Shaping a minibinder against an Asticcacaulis acyl-CoA thioesterase

The binder covers an exposed strand edge on an acyl-CoA thioesterase from Asticcacaulis, along with the neighbouring helix and nearby loops. All structures and binding effects here are computed, not measured, and may be mistaken.

Target sequence: MTDILFSHTDKVRDSEVDMHQGVNNSIYLQYLQHARHEFLRSAGVDIDVYVPVVMEAHIKYQAFMTANDNYRVDIRVTRERLTWHFLSDIVNVGTGKVAVSSDLHVVFFKDRRPSREEVLKLKALETQPLDPIVQEGAKVFAGNPE

Starting binder, 79 residues: RFELEERRPLPLDGDRFLSAALELFNAPEFSVRFSRTIADDDDDGDDDTLTFNYHVDLRNADGDRARFDFRSTVRFRRQ

This is the structural model for those sequences.
């Protein structure tokens, strides 16, 4: 059992929902990515140098969310060789229900090649989990800056 | 159940195409498995980028599935 190393809380924006179906399924991937990047930055990782690439993912969509719902992304991490499992859940804060559960298989790329470096010191993080980095206008982006 | 194949360059690391496919899969509860592998290339591309082959498998509780493969380029550094 691994501890939650990082949590990011945010709110579903009006622009992120389909008027007929709640949050667009693609937006949940952006929530996961943003939280993952915030975690890595909080851990002191320069993600322009050690680029986190999701090489494989297993994702279950279990409940939808709607505009103005508050959600929390919880991140646990384990490592298997060069693969880092970002076990990432999106929880609707108001209902306590898990909207999305995921196992994201991340490999860090440096100089366009997979890296075996110990980018995260998991033992240290498990004893002192990180606080989120506060950013003005926190938003979910579509993978790259527009 | 159906299978889609599409090939296009994406400015994102493939997330936009995967996201578009997720929006087309009409199910209230479902699972996604995806993987990507580094595409064969002769190292004559942009130093900031790498090309991946993506394999995506979507399934709902009723057993409906969608599968597709595509190729996309990921940018590794700010420009």
């Amino acid at each position: 059992m691994t501890d939650i190393l990082f949590s990011h809380t945010d709110k579903v924006r009006d622009s992120e929902v389909d008027m007929h179906q709640g949050v667009n399924n693609s937006i949940y991937l952006q929530y996961l990515q943003h939280a993952r990047h915030e975690f890595l930055r909080s851990a002191g990782v320069d993600i322009d140098v050690y680029v986190p690439v999701v090489m494989e993912a297993h994702i279950k969509y279990q409940a939808f969310m709607t505009a103005n719902d508050n959600y929390r992304v919880d991140i646990r991490v384990t490592r298997e060789r060069l693969t880092w499992h970002f076990l990432s859940d999106i929880v609707n804060v108001g209902t306590g229900k898990v909207a999305v559960s995921s196992d994201l298989h991340v490999v860090f790329f440096k100089d366009r090649r997979p890296s075996r470096e110990e980018v995260l010191k998991l033992k240290a993080l498990e004893t002192q989990p990180l606080d989120p980095i506060v950013q003005e206008g926190a938003k979910v982006f579509a993978g790259n800056p527009e | 159940r159906f299978e889609l194949e599409e090939r296009r360059p994406l400015p994102l690391d493939g997330d936009r195409f995967l996201s578009a496919a997720l929006e087309l899969f009409n199910a209230p509860e479902f699972s996604v498995r995806f993987s990507r592998t580094i595409a064969d290339d002769d190292d004559d591309g942009d130093d900031d980028t790498l090309t991946f082959n993506y394999h995506v498998d979507l399934r709902n509780a009723d057993g409906d599935r969608a599968r597709f493969d595509f190729r996309s380029t990921v940018r590794f550094r700010r420009q």

The binder's first strand pairs with the target strand from M55 to Y61, while its helix rests against target S26, L29 and Y61. Below, residues belong to the binder unless marked as the target's. Each step is made on the current lead, initially the starting binder, and compared with it.

Step 1 makes the replacements F30M and F76M. F30, on the first strand, lies against target N25 and Y61, and F76, on the third, against target V51, V53 and F109. The variant is predicted to bind more tightly and becomes the current lead. The pose shifts: M30 keeps its packing and backbone bond with target Y61, M76 meets target R112, L22 reaches target S26, and N26 hydrogen-bonds to target N25. Flexible methionines may let the helix settle closer.

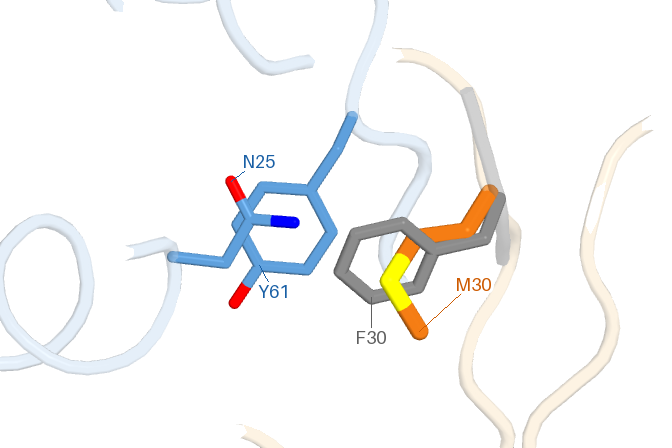
F30M beside target N25 and Y61, with the old side chain gray, the new one orange and target residues blue. Only one of the repeated predictions is pictured each time, with dashes for its possible hydrogen bonds; the text follows the consensus of the predictions, so the two can differ.

Step 2 tries S31N and G45K. S31 grazes target I59 and K60, and the loop residue G45 grazes target R112. The ranking is essentially unchanged, so the lead stays. N31 is just as marginal and K45 has no steady partner, suggesting that neither contributes much.

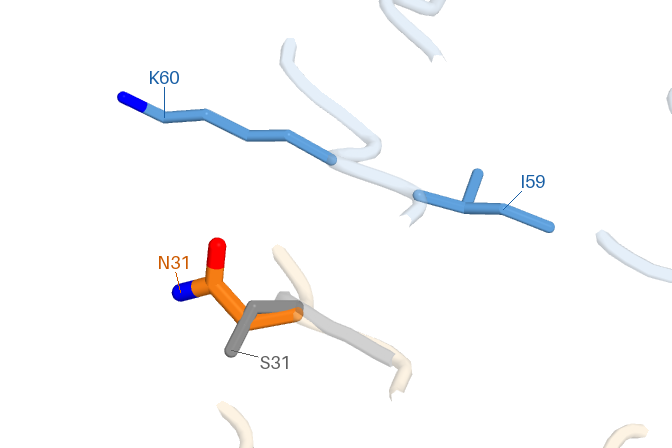
S31N with target I59 and K60.

Step 3 combines R8E, at a loop position without steady contact, with F34E, where the ring packs against target E56 and A57. The variant scores far below the lead and is dropped. No reliable pose emerges. A carboxylate in place of the ring would plausibly lose nonpolar packing and repel target E56.

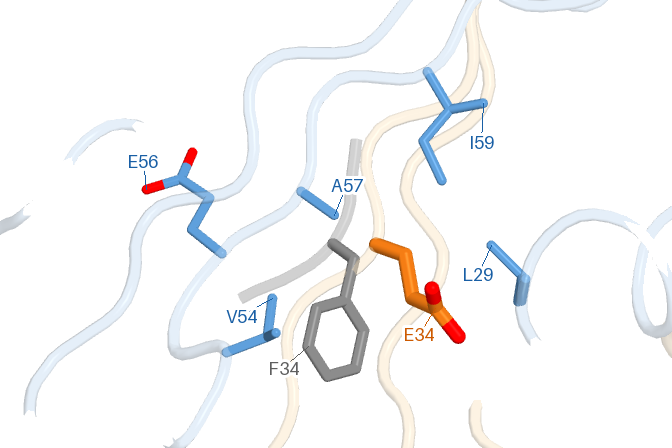
F34E with target L29, V54, E56, A57 and I59.

Step 4 brings E23R and M76L. E23 brushes target N24 and S26 from the helix, and M76 rests on target R112. Predicted binding is about the same, and neither is kept. R23 remains peripheral, L76 moves to target F109, and D42 forms a salt bridge with target R112. These contacts may simply substitute for the old one.

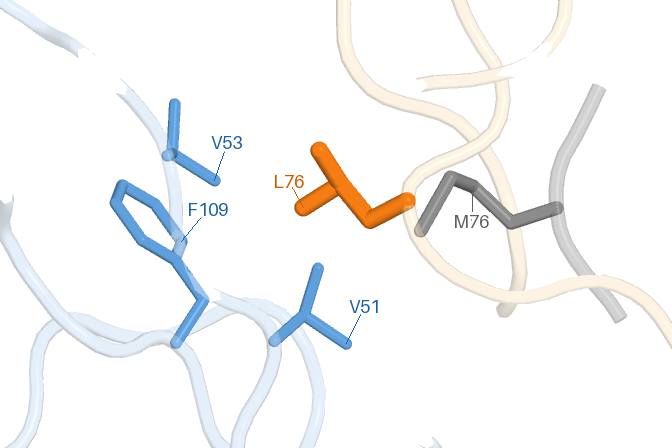
M76L with target V51, V53 and F109, the old binder overlaid on the new pose.

Step 5 tests V32H and G45Q. V32 pairs its backbone with target I59 and packs against target Y61, while G45 skims target R112. This variant ranks far lower and is set aside. H32 adds contacts with target L29 and I59 and a hydrogen bond to target Y61, but F34 loses target E56 and Q45 has no steady contact. Burying a polar ring among nonpolar side chains may cost more than the new bond repays.

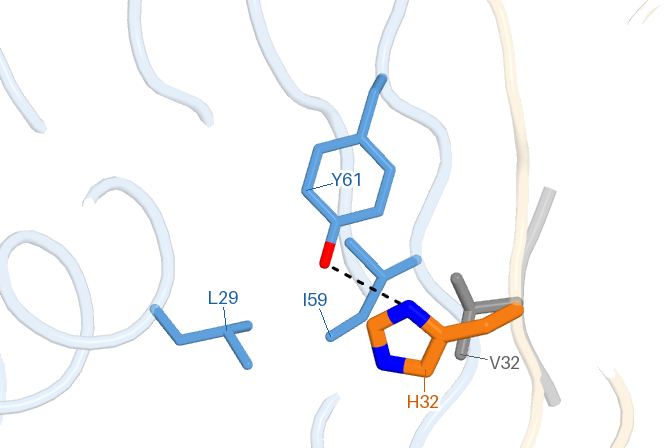
V32H among target L29, I59 and Y61.

Step 6 introduces L18F and M30Y. L18 leans from the helix onto target L29, and M30 sits on target Y61. The pair is predicted to bind far more weakly and is discarded. F18 still touches target L29 and Y30 hydrogen-bonds to target N25, but L22 loses target S26 and L29. The larger rings may prop the helix away.

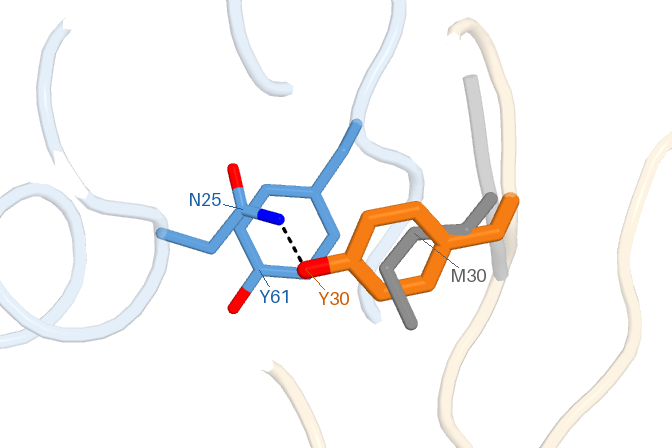
M30Y with target N25 and Y61.

Step 7 makes E29I, R33N, F34N and I38F. The old residues contact target Q62, H58, E56 with A57, and F109, respectively. The result scores far below the lead, which stands. There is no dependable pose. Asparagine favors strands poorly, so placing it at both 33 and 34 could weaken the pairing edge.

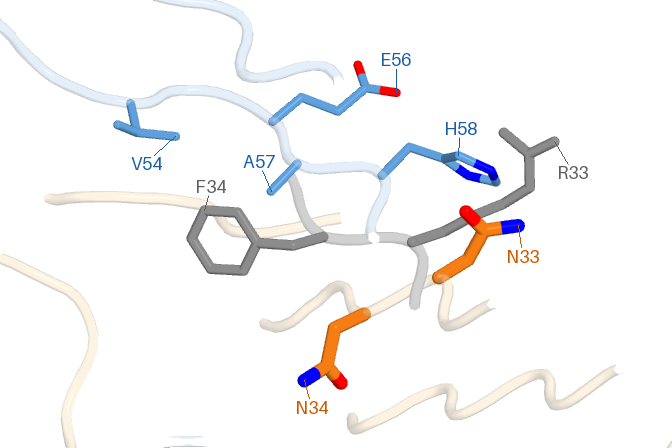
F34N and R33N with target V54, E56, A57 and H58.

Step 8 pairs L18A with A27I. L18 covers target L29, and the loop backbone at A27 hydrogen-bonds to target N25. Predicted binding is much worse, and both are rejected. I27 keeps that bond, but A18 scarcely reaches target L29, and N26 loses its hydrogen bonds to target N25. Alanine is probably too small to seat the helix, though I27 could also disturb the loop.

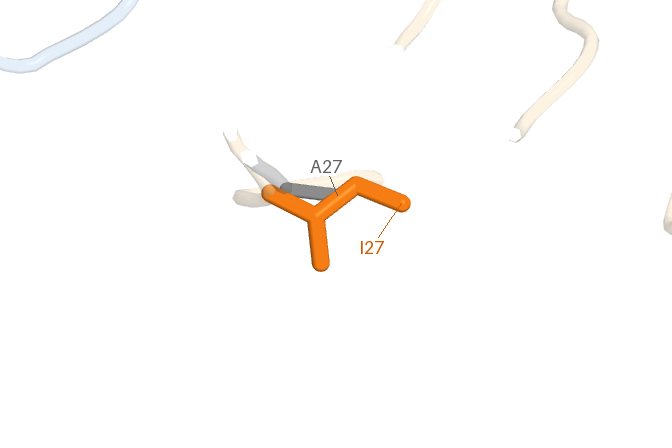
A27I, with no target residue near enough to draw.

Step 9 applies R8K, I38V, D42E and T49I. R8 has no steady partner, I38 packs against target F109, and D42 and T49 graze target R112. The variant ranks lower and is not kept. None of the new residues holds a steady contact. Valine's shorter reach toward target F109 is a likely contributor.

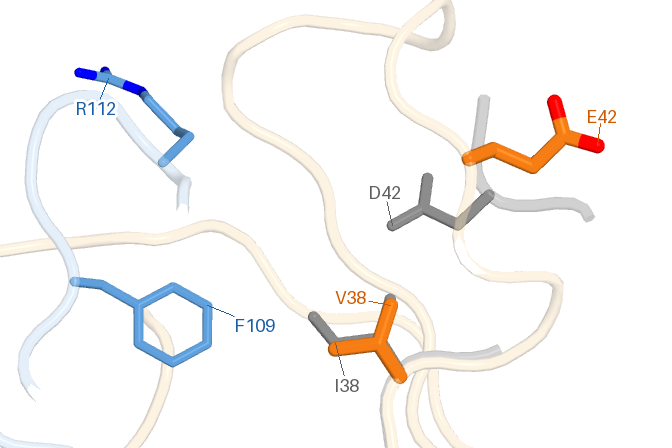
I38V and D42E with target F109 and R112.

Step 10 tries R7Q, S19F, P28V and E29R. R7 has no stable contact, S19 skims target S26 and L29, and the loop residues P28 and E29 rest on target F64 and Q62. The design is predicted to bind far worse and is abandoned. Its placement is uncertain, but F19 might crowd the helix face, and losing proline might loosen the loop.

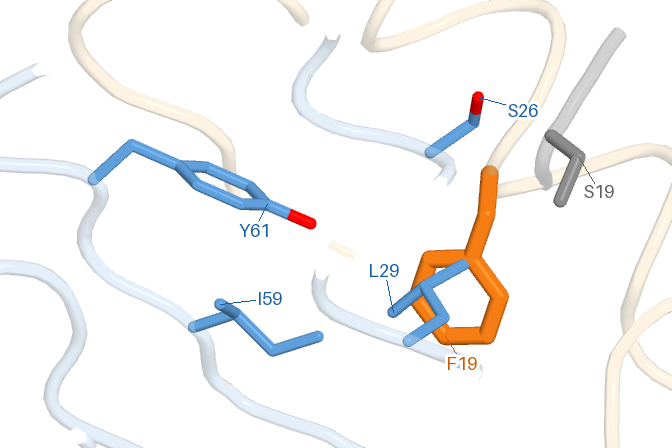
S19F overlaid on the earlier pose, with target S26, L29, I59 and Y61.

Step 11 tests L22Q and I38M. L22 nestles among target N25, S26, L29 and Y61, while I38 touches target F109. The variant falls far below the lead in rank and is dropped. In a shifted pose, Q22 hydrogen-bonds to target N25 and meets target F64, L18 leaves target L29, and M38 has no steady partner. A polar amide probably suits leucine's largely nonpolar niche poorly.

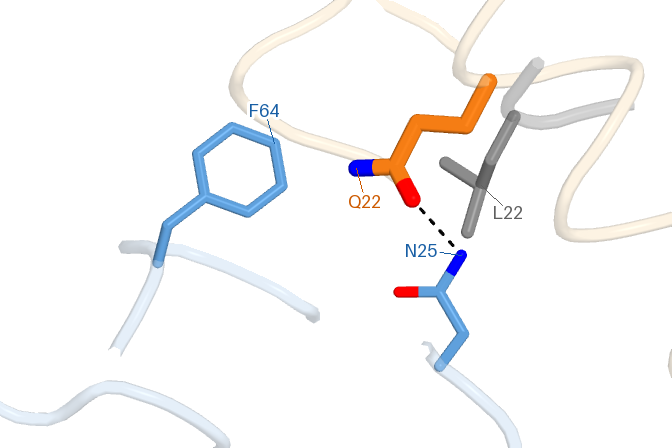
L22Q with target N25 and F64, the old binder overlaid on the new pose.

Step 12 combines R7K, D13N, P28Y and S31D. R7 is free of steady contact, D13 touches target Q33 and forms a salt bridge with target R36, P28 meets target F64, and S31 grazes target I59 and K60. The combination scores far lower, leaving the lead in place. No trustworthy pose results. Removing the charge that faces target R36 is one possible cause.

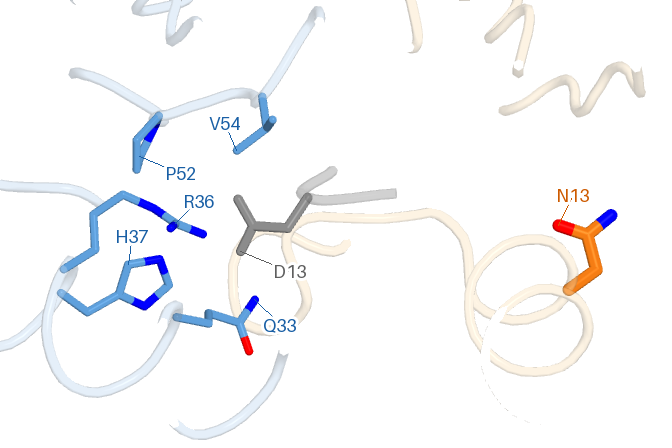
D13N overlaid on the earlier pose, with target Q33, R36, H37, P52 and V54.

Step 13 makes V32I and F52I. V32 lies on target Y61, and F52, on the second strand, touches target M55. Binding is predicted to be far weaker, so neither is retained. I32 adds packing on target I59, I52 loses its contact, and P28 and E29 lose target F64 and Q62. Extra bulk at 32 or altered binder packing at 52 could be responsible; the contacts do not settle it.

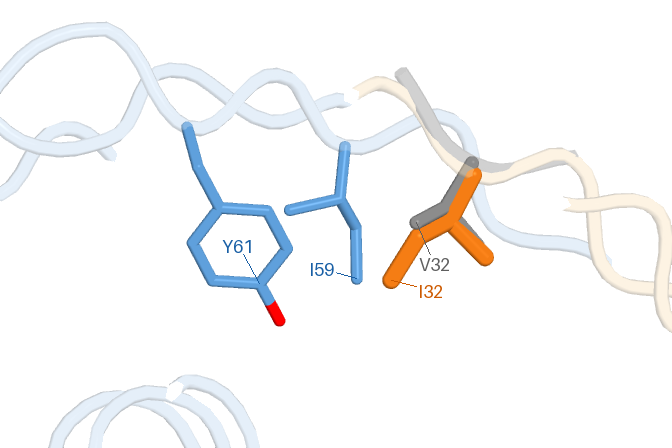
V32I with target I59 and Y61.

Step 14 brings D15E, S19A, E23D and R36Q. On the helix, D15 grazes target L29 and Q33, S19 target S26 and L29, and E23 target N24 and S26. Binder R36 packs on target M55 and hydrogen-bonds to the backbone there and at target V54. The variant scores above the current lead and replaces it. E15 hydrogen-bonds to target Q33, forms a salt bridge with target R36 and packs on target V54, while D23 hydrogen-bonds to target S26. A19 stays marginal, Q36 preserves arginine's contacts, and F52 leaves target M55. Glutamate's longer reach plausibly helps, although no replacement is tested alone.

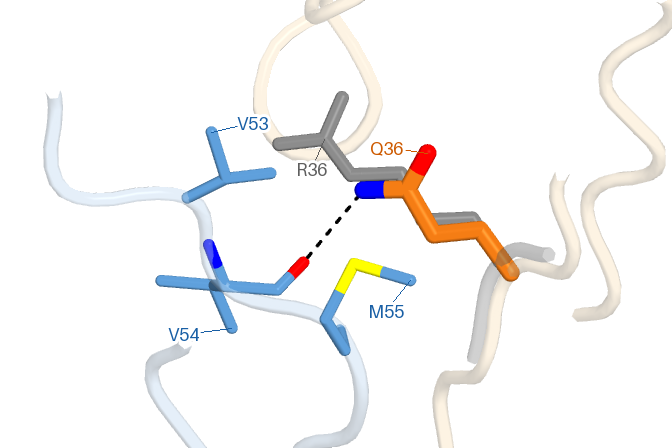
R36Q with target V53, V54 and M55.

Step 15 applies L22I, F34P, Q36D and D48N. L22 sits among target N25, S26, L29 and Y61, F34 and Q36 pair with target A57 and M55, and D48 skims target R112. The design ranks far lower and is discarded. It has no convincing pose. Proline lacks a backbone amide hydrogen and likely disrupts strand pairing.

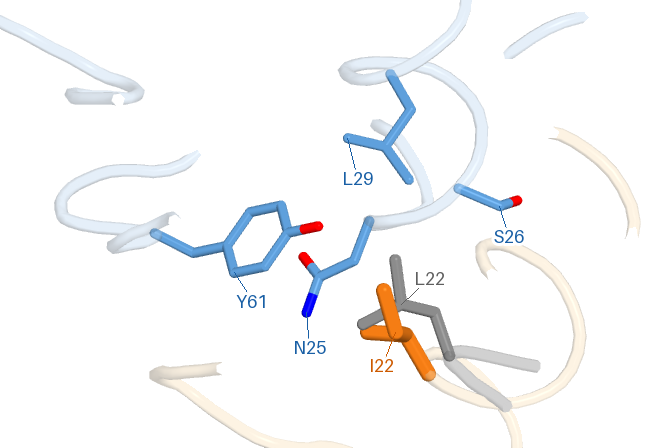
L22I with target N25, S26, L29 and Y61.

Step 16 tries E15F and F34Y. E15 engages target Q33, R36 and V54, and F34 covers target V54, E56 and A57. The pair is predicted to bind much worse, and the lead holds. The pose changes, with Y34 still paired to target A57 but F15 now against target N25, S26, L29, I59 and Y61. L18 and L22 lose contacts there, suggesting that the new ring displaces them while giving up the salt bridge.

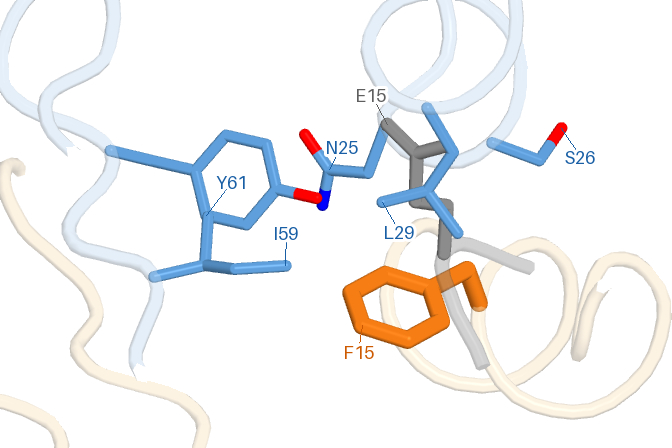
E15F with target N25, S26, L29, I59 and Y61, the old binder overlaid on the new pose.

Step 17 makes S31T and S35R on the pairing strand. S31 brushes target I59 and K60, and S35 touches target E56. The variant is predicted to bind better and takes over as the current lead. Unchanged contacts leave the gain unexplained. Threonine favors strands and arginine may complement the charge of target E56, though no salt bridge appears.

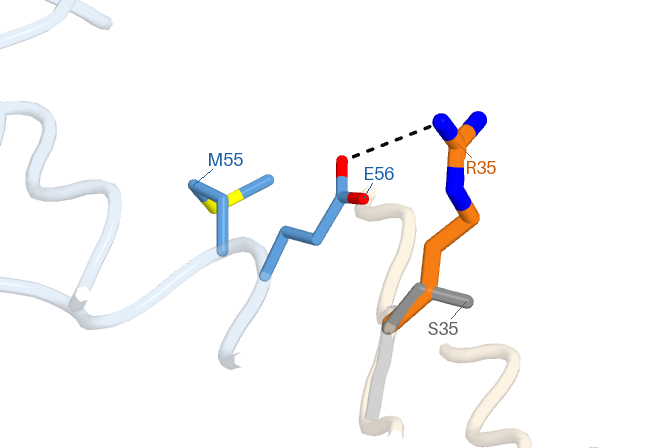
S35R with target M55 and E56.

Step 18 combines M30I, F34H, T37R and M76W. M30 rests on target Y61, F34 on target V54, E56 and A57, and M76 on target R112, while T37 grazes target M55. The variant scores far below the lead and is dropped. No pose is well defined. A more polar ring at 34 is one suspect among several.

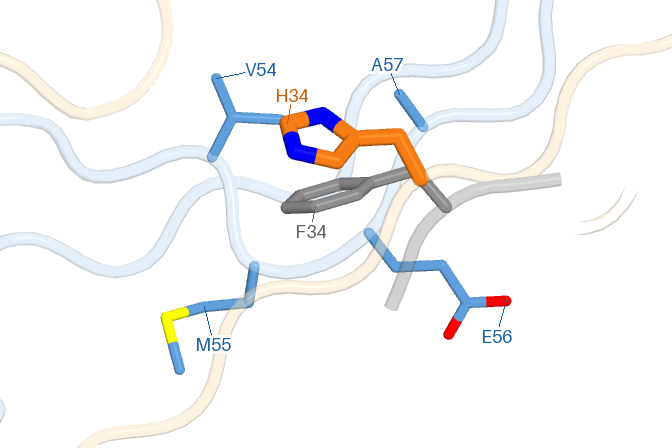
F34H with target V54, M55, E56 and A57.

Step 19 tests E5D and M76Y. E5 lies in a loop without steady contact, and M76 touches target R112. The design ranks level with the lead, which is retained. D5 gains a salt bridge with target R112, D48 loses its own, and Y76 has no steady partner. The exchange appears to balance out.

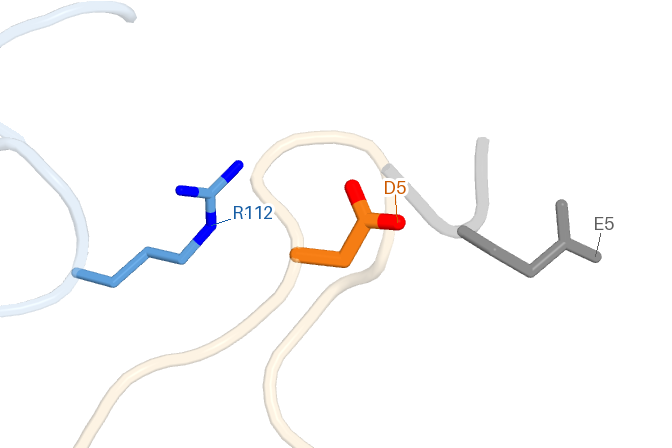
E5D with target R112, the old binder overlaid on the new pose.

The best design comes from step 17 and carries D15E, S19A, E23D, F30M, S31T, S35R, R36Q and F76M. It ranks far above the start, with a confidently predicted interface.

Final sequence: RFELEERRPLPLDGERFLAAALDLFNAPEMTVRFRQTIADDDDDGDDDTLTFNYHVDLRNADGDRARFDFRSTVRMRRQ

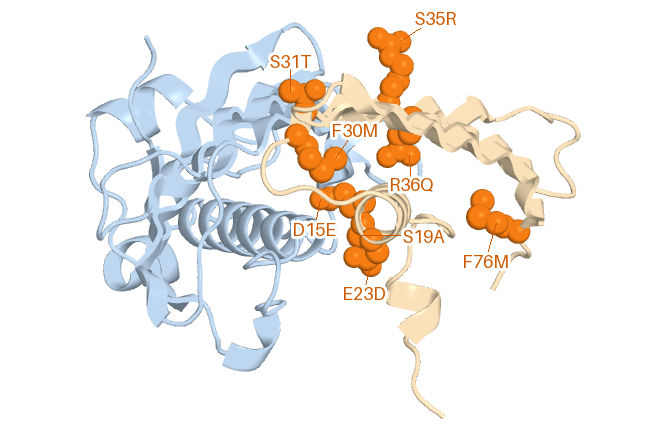
The final complex, with the target pale blue, the binder pale orange and changed side chains as orange spheres.

For this target, the predictions favor a strand whose positions 30, 32, 34 and 36 pair with target Y61, I59, A57 and M55. The preferred side chains are methionine at 30, compact valine at 32, phenylalanine at 34 and glutamine at 36, with threonine at 31, arginine at 35 and isoleucine at 38 reaching target F109. On the helix, they favor leucines at 18 and 22 over target L29, a small residue at 19, glutamate at 15 facing target Q33 and R36, and aspartate at 23 beside target S26. Position 76 and the partners of target R112 appear more flexible.

The predictions argue against polar groups at 22, 32 and 34, bulky rings on the helix face and proline in the pairing strand. Every variant that replaces F34 ranks far lower. Because replacements always come in groups, these preferences for individual positions remain inferences.